# Designing a minibinder for an iris polygalacturonase inhibitor-like protein

An exposed strand poses a mixed chemical problem: its backbone offers hydrogen bonds, while the side chains around it can be greasy or charged. The site on this target, a polygalacturonase inhibitor-like protein from Iris pallida, consisted of a short strand bearing aspartates, surrounded by leucine-rich loops with a few basic residues.

Target sequence: MLTGTIPSTLFSKLRKGLLADLDLSENRLTGAIPKSFGSVAFSNVNLQDNKLTGDASFLFGKSKPAFQILLARNNLSFDLTNVEYSVKYLETLDLSHNEIYGSINEQITEASLDLSQNGSFDVSYNKLCGKIPRGGKFTPTEPDYFTHNKCLCGKPLPPCK

Starting binder, 68 residues: DEIYKQRVRMKGDTLYVYAETEKGDILYIIWYEKKKKKYYVKIYFDGKLVKEKSLDTPNILEVAVYFI

In silico complex, binder last:
């Protein structure tokens, strides 16, 4: 079981724009995810089941190459409202069991997450509010992926008041 | 020596760092030996063991950064 923090220089010798793959899941890592990871071309990021804190918004974006981002069961806390999602590559996103707040960006309906096929999206057990987006390939049907938030509403949850 | 691809994965208590470089592929295998209270590193170049080292440091990821 790893303890301590993630070094900001872990991928510093990787040539810019070339692939990285990271799996440090199921450890006792603390502190922040380094902001330097926002410039790393991850194909996979699995940091779930740690004690990480702070922001992870820099791992997301319309052009990010990651097909899988697993950050579940940490102590992450950041505003999800303006986070945008990959339009080409992202298939699996698990942000469950954190302290993430704000709302889910409507841009997700234009993203690559195809919930009618192999796509997966889980934001349960956070502090999110607002209407759950619905459109395009983003067609959530399972309420369990949205429950235990502050005030999320709309299908598959009860209607917004 | 620039790295063209890098994977960092933890399996059990062993850290695996794989790097593709212009000169060949490097695999770093890093683990903590409790009896000796030291980190050990094996370094493979194109599948062949080329170096073994030990370090006295508190964090396996810091060991990885030291050798990369």

All structures and outcomes here were computed by predicting each complex and assessing its interface; none was measured.

In the starting model, the binder's first strand paired with the target's through backbone hydrogen bonds from binder Q6, V8 and M10. Binder helix residues I60, L61 and V65 covered a patch that included target L2, P7 and L10, while the binder's ends lay against target K13, L14 and R15. Each variant was compared with the parent sequence, meaning the best design up to that point. All mutations were in the binder.

## K5Y

Per the model, binding after K5Y moved upward relative to the parent sequence. The lysine, on the first strand, had only grazed target L14 and L19. Tyrosine lay against target L19, A20 and D21 and hydrogen bonded to that aspartate, while binder R9 lost its salt bridge to it. A ring tipped with a hydroxyl probably suited this boundary between nonpolar and acidic surface. K5Y was carried forward.

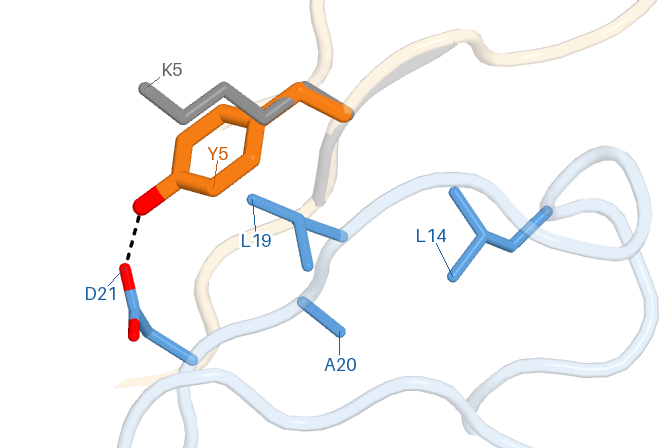
K5Y beside target L14, L19, A20 and D21, with the old side chain gray, the new one orange and target residues blue. In every panel, a dashed line is a polar contact in that particular model; a bond that most other predictions lack is treated as absent in the text.

## M10F

The M10F variant was predicted to bind about as tightly as the parent sequence. This first-strand position kept its contact with target L2 and its backbone bond to target D23, but exchanged target L24 for N27. Elsewhere, binder I3 lost its backbone bond to target K13. Gains and losses may have cancelled, and methionine stayed.

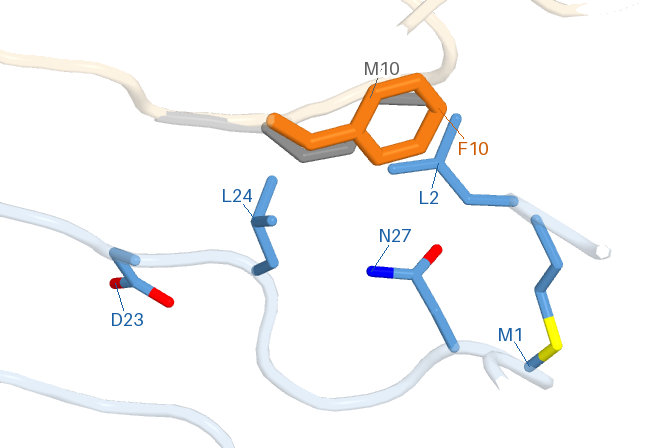
M10F with target M1, L2, D23, L24 and N27.

## D13E+N59S

The predicted outcome of D13E+N59S for engagement of the target was an improvement. Both positions lay in loops. Binder D13 had hydrogen bonded to the backbone of target M1, which the longer glutamate only brushed, and serine gave up the asparagine's faint contact with target T3 and T5. These contacts did not explain the gain, and neither mutation could be credited alone. Both were kept.

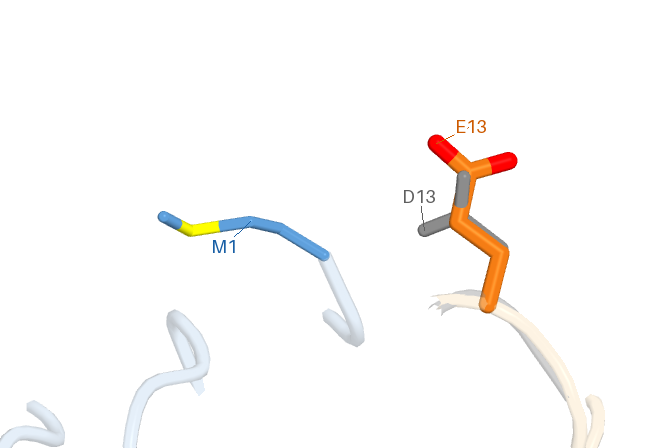
D13E next to target M1.

## V8K+M10L

Modelled binding after V8K+M10L fell far below that of the parent sequence. Binder V8 had nestled among target L10, F11 and L22, and binder M10 against target L2 and L24, with both contributing to the strand pairing. The variant could not be placed reliably on the target, so its contacts were unknown. Burying a charged lysine among nonpolar residues was a plausible cause, although the leucine's share was not isolated. Both were discarded.

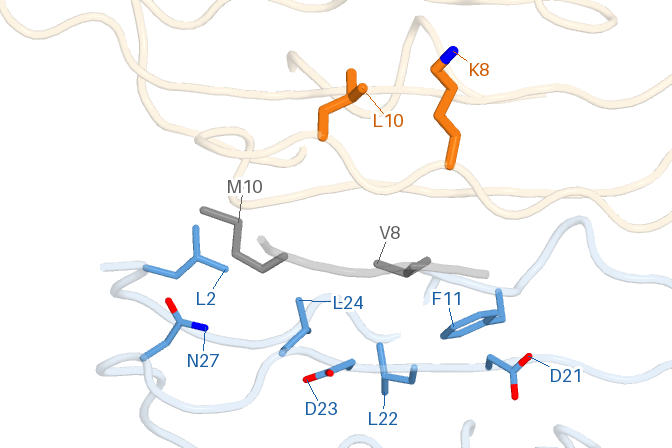
V8K+M10L overlaid on the parent's pose, with target L2, F11, D21, L22, D23, L24 and N27.

## R9H

The complex with the R9H variant was computed to be about as tight as the parent's. Arginine, on the first strand, had rested against target D23, which histidine hardly reached. Binder V65 meanwhile gained contact with target T9. Having already lost its salt bridge, the arginine may have had little left to contribute. The parent sequence stood.

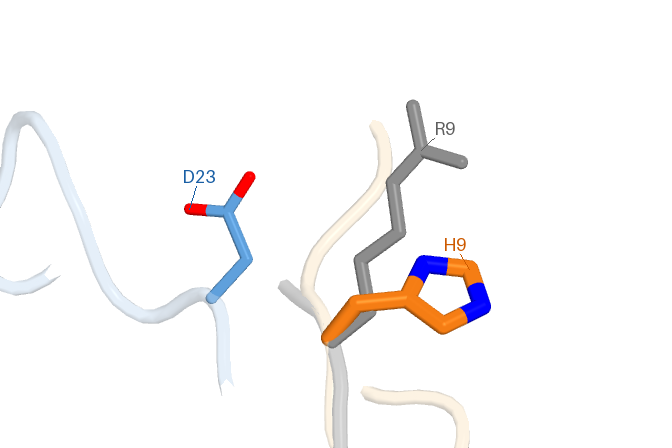
R9H beside target D23.

## M10K

For predicted engagement of the target, M10K was a loss. Lysine preserved the backbone bond to target D23 and the contact with target L2, reached target M1, and hydrogen bonded to target N27, but it left target L24. The added contacts probably could not repay the cost of bringing a charge onto a largely nonpolar patch. The mutation was dropped.

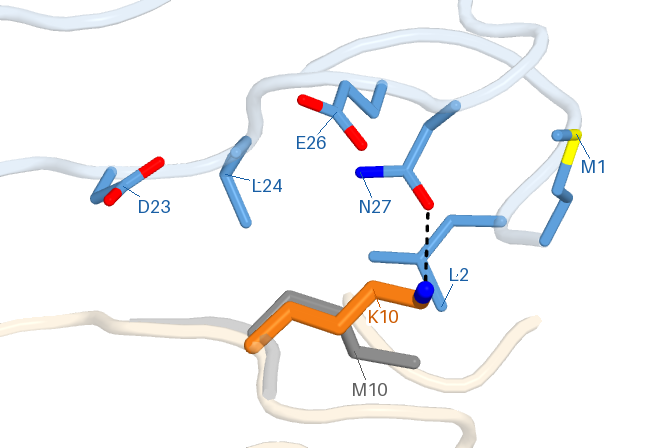
M10K with target M1, L2, D23, L24, E26 and N27.

## R7N

Per the model, binding after R7N moved neither up nor down appreciably. Asparagine lay against target D21 just as this first-strand arginine had, though binder R9 lost contact with target D23. A positive charge thus seemed unnecessary here, even beside an aspartate. Arginine was retained.

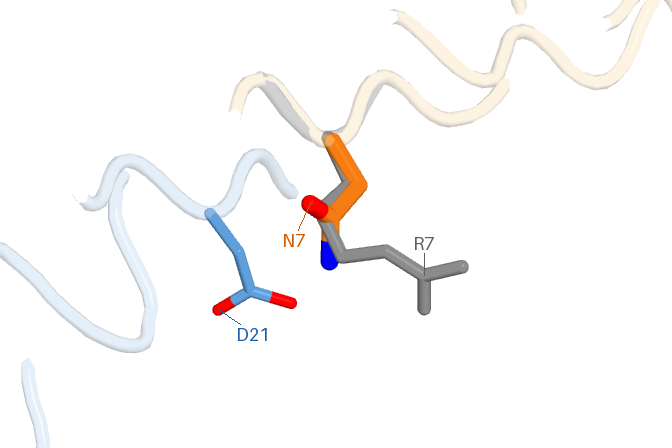
R7N beside target D21.

## I60L

The I60L variant was expected to hold the target about as tightly as the parent sequence. Either isomer at this helix position met target L2, suggesting that the exact branching mattered little. Binder E13 gained a hydrogen bond to the backbone of target M1, and binder L61 reached target L10, without evident benefit. Isoleucine stayed.

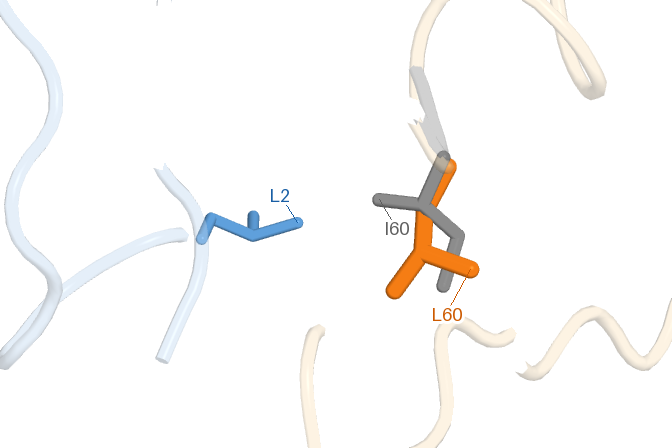
I60L next to target L2.

## R7I

The computed outcome of R7I was a large loss of engagement. Isoleucine still touched target D21, but binder Y5 lost both its hydrogen bond and its packing with that aspartate, while binder R9 regained its salt bridge there. Since neutral asparagine had been tolerated, loss of charge was an unlikely explanation. More plausibly, a branched, nonpolar side chain disturbed the polar arrangement around the aspartate. R7I was rejected.

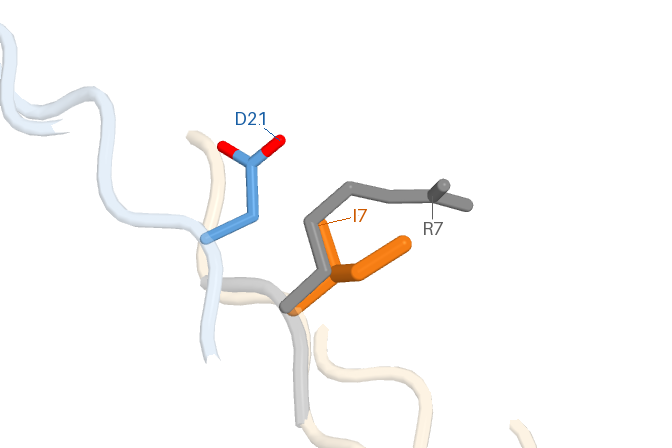
R7I beside target D21.

## Q6L+L61F

Predicted binding after Q6L+L61F stayed roughly level with the parent sequence. On the strand, leucine kept the backbone pairing and the contact with target F11, but could not make glutamine's side-chain hydrogen bond to the backbone of target L10. On the helix, phenylalanine added target L10 and L29 to the existing contacts with target L2, P7 and L24. Broader packing may have offset the missing bond. Neither mutation was kept.

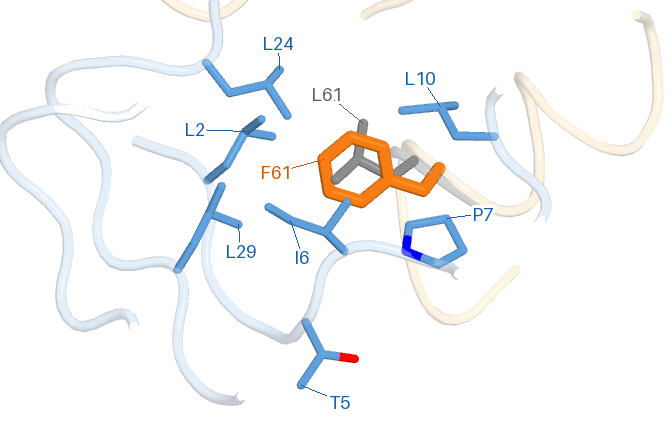
L61F among target L2, T5, I6, P7, L10, L24 and L29.

## M10F with E13 and S59 present

The M10F variant of the current parent sequence was predicted to bind more tightly than that parent. Phenylalanine again kept target L2 and D23 and traded target L24 for N27, but now it also reached target M1. Binder E13 gained a hydrogen bond to that methionine's backbone, and binder I3 lost nothing.

Only D13E+N59S separated this background from the one in which M10F had been neutral. The ring and the glutamate may have cooperated in holding the start of the target chain, an example of a mutation's value depending on its neighbours. M10F was carried forward.

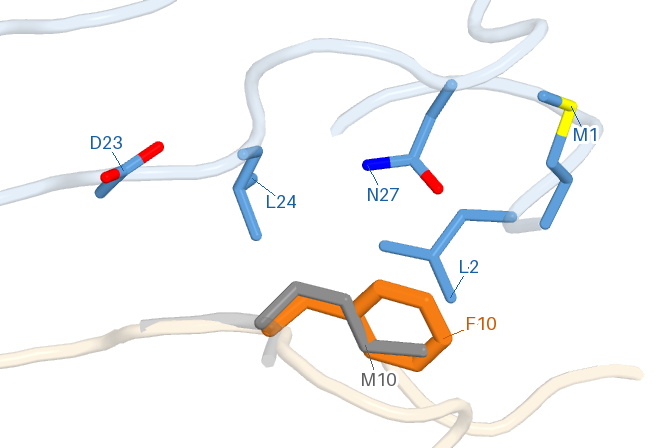
M10F amid target M1, L2, D23, L24 and N27.

## L61F+E62D

The outcome of L61F+E62D for modelled engagement was essentially no change. Phenylalanine added target L29 to the helix's contacts, but the shorter aspartate lost a glancing touch with target P7, and binder V65 left target L10. The larger ring may simply have redistributed the packing. The parent sequence stood.

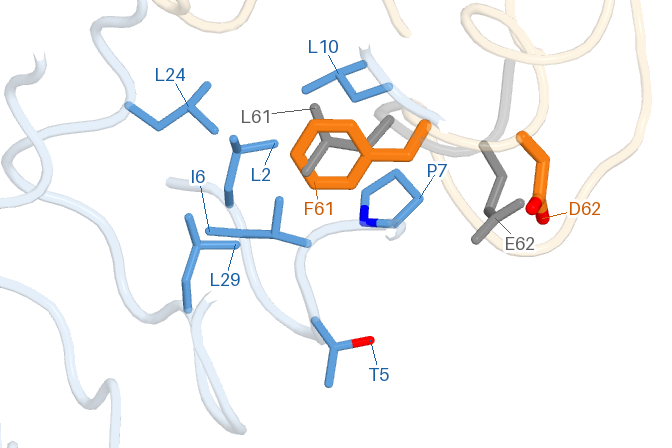
L61F+E62D with target L2, T5, I6, P7, L10, L24 and L29.

## E2K+E13T

Per the model, binding after E2K+E13T moved sharply downward. Binder E2 had formed a salt bridge with target R15, and binder E13 had bonded to the backbone of target M1. Neither replacement in these loops held a lasting contact, and binder F10 also lost target M1. Charge reversal beside an arginine and the shorter reach of threonine could each have contributed. Both glutamates were retained.

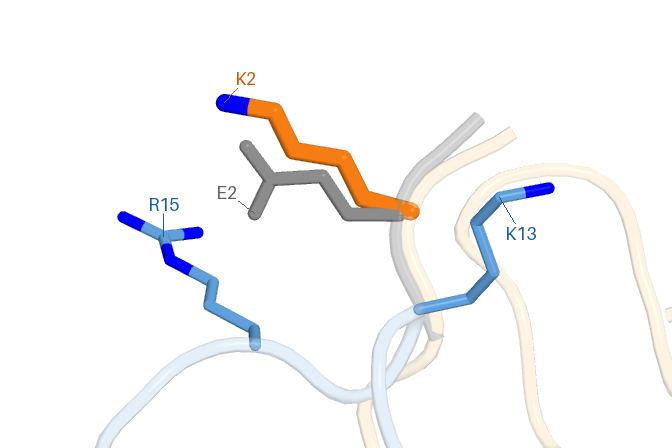
E2K near target K13 and R15.

## Y39V

The complex with the Y39V variant was predicted to be tighter than the parent's. Neither tyrosine nor valine at this fourth-strand position made sustained contact with the target, so the interface offered no explanation. Valine favors strand conformations and might have helped the binder's own fold, but that remained conjecture. Y39V was kept.

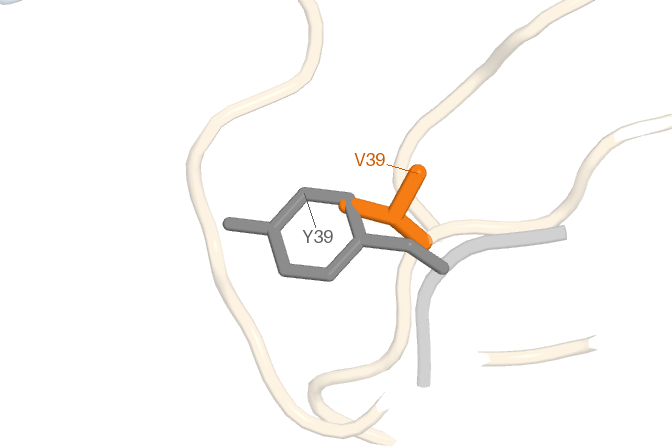
Y39V, with no target residue close enough to draw.

## Y66R

For predicted engagement, Y66R made no real difference. Although it neighboured binder V65 on the helix, this position did not engage the target with either side chain, which probably let it accept a charge. Tyrosine stayed.

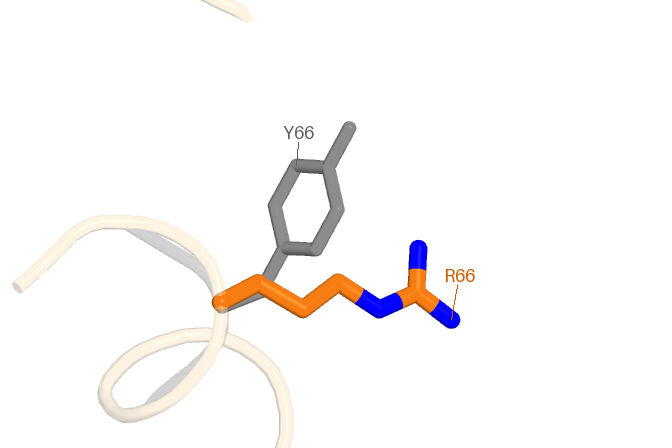
Y66R, with no target residue within drawing distance.

## D46N

Computed binding after D46N neither rose nor fell notably. This loop residue had no stable target partner before or after, so its negative charge apparently mattered little. The mutation was not adopted.

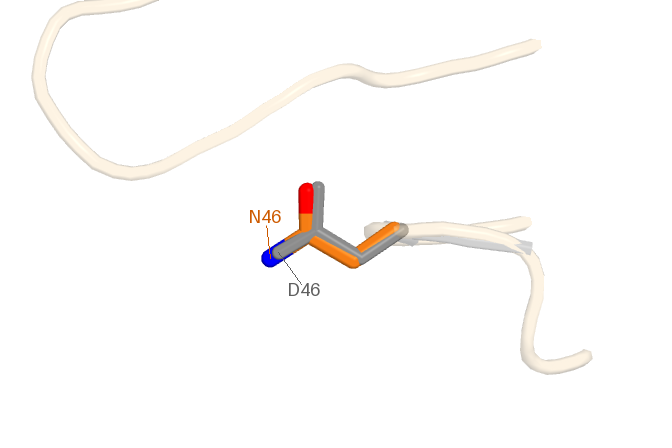
D46N, with no target residue near enough to show.

## E33D+P58I

The E33D+P58I variant was predicted to bind about as tightly as the parent sequence. It shortened an acid on the third strand and replaced a loop proline just ahead of the helix. Neither position held the target in either form, consistent with the neutral result. Both mutations were left behind.

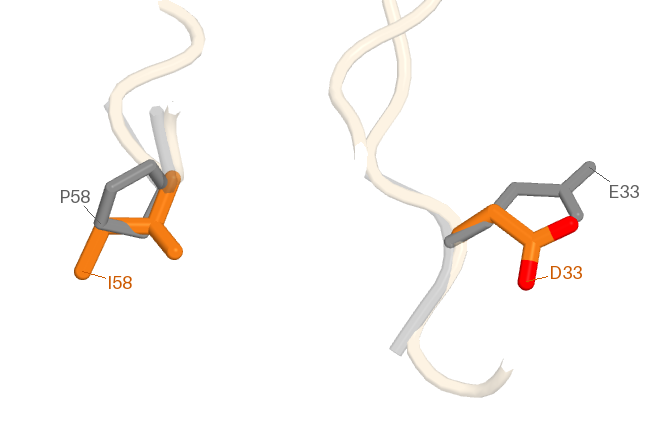
E33D+P58I, with no target residue close enough to appear.

## I68D

The predicted outcome of I68D for engagement was a large loss. The binder's terminal isoleucine had leaned against target K13 and hydrogen bonded to it through its own backbone. Aspartate only skimmed that lysine, and binder V65 lost target T9. Opposite charges did not produce a salt bridge here; the position seemed better served by nonpolar contact, perhaps along the lysine's hydrocarbon stem. Isoleucine was retained.

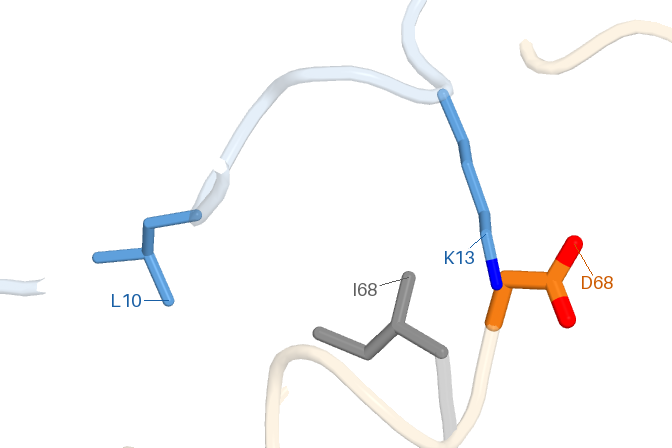
I68D beside target L10 and K13.

## K5Y+M10F+D13E+Y39V+N59S

The best design overall carried these five mutations. It was predicted to bind far better than the starting binder, and its interface was modelled with confidence.

Final sequence: DEIYYQRVRFKGETLYVYAETEKGDILYIIWYEKKKKKVYVKIYFDGKLVKEKSLDTPSILEVAVYFI

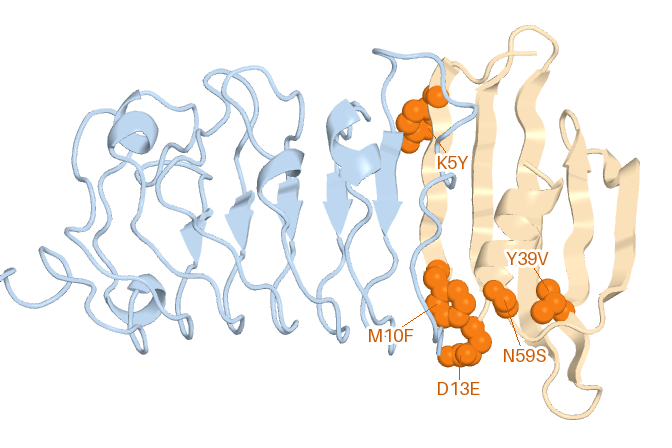
The final complex, with the target pale blue, the binder pale orange and side chains that differ from the start as orange spheres.

## What the target wanted from a binder

The predictions favored a binder strand paired with the target's backbone through positions 6, 8 and 10. Tyrosine suited position 5, spanning target L19 to D21, and valine at 8 sat among target L10, F11 and L22. Position 10 preferred a nonpolar residue, with phenylalanine ahead once E13 and S59 were present. Position 7 accepted polar arginine or asparagine.

Nonpolar helix residues at 60, 61 and 65 covered the adjoining patch, with no evident reward for extra bulk at 61. At the edges, the favored design had binder E2 facing target R15, binder E13 facing target M1, and binder I68 against target K13.

The predictions argued against isoleucine at 7, lysine at 10 and aspartate at 68, and against the pairs V8K+M10L and E2K+E13T. Overall, they favored keeping charge off the nonpolar contacts while preserving the polar bonds around them.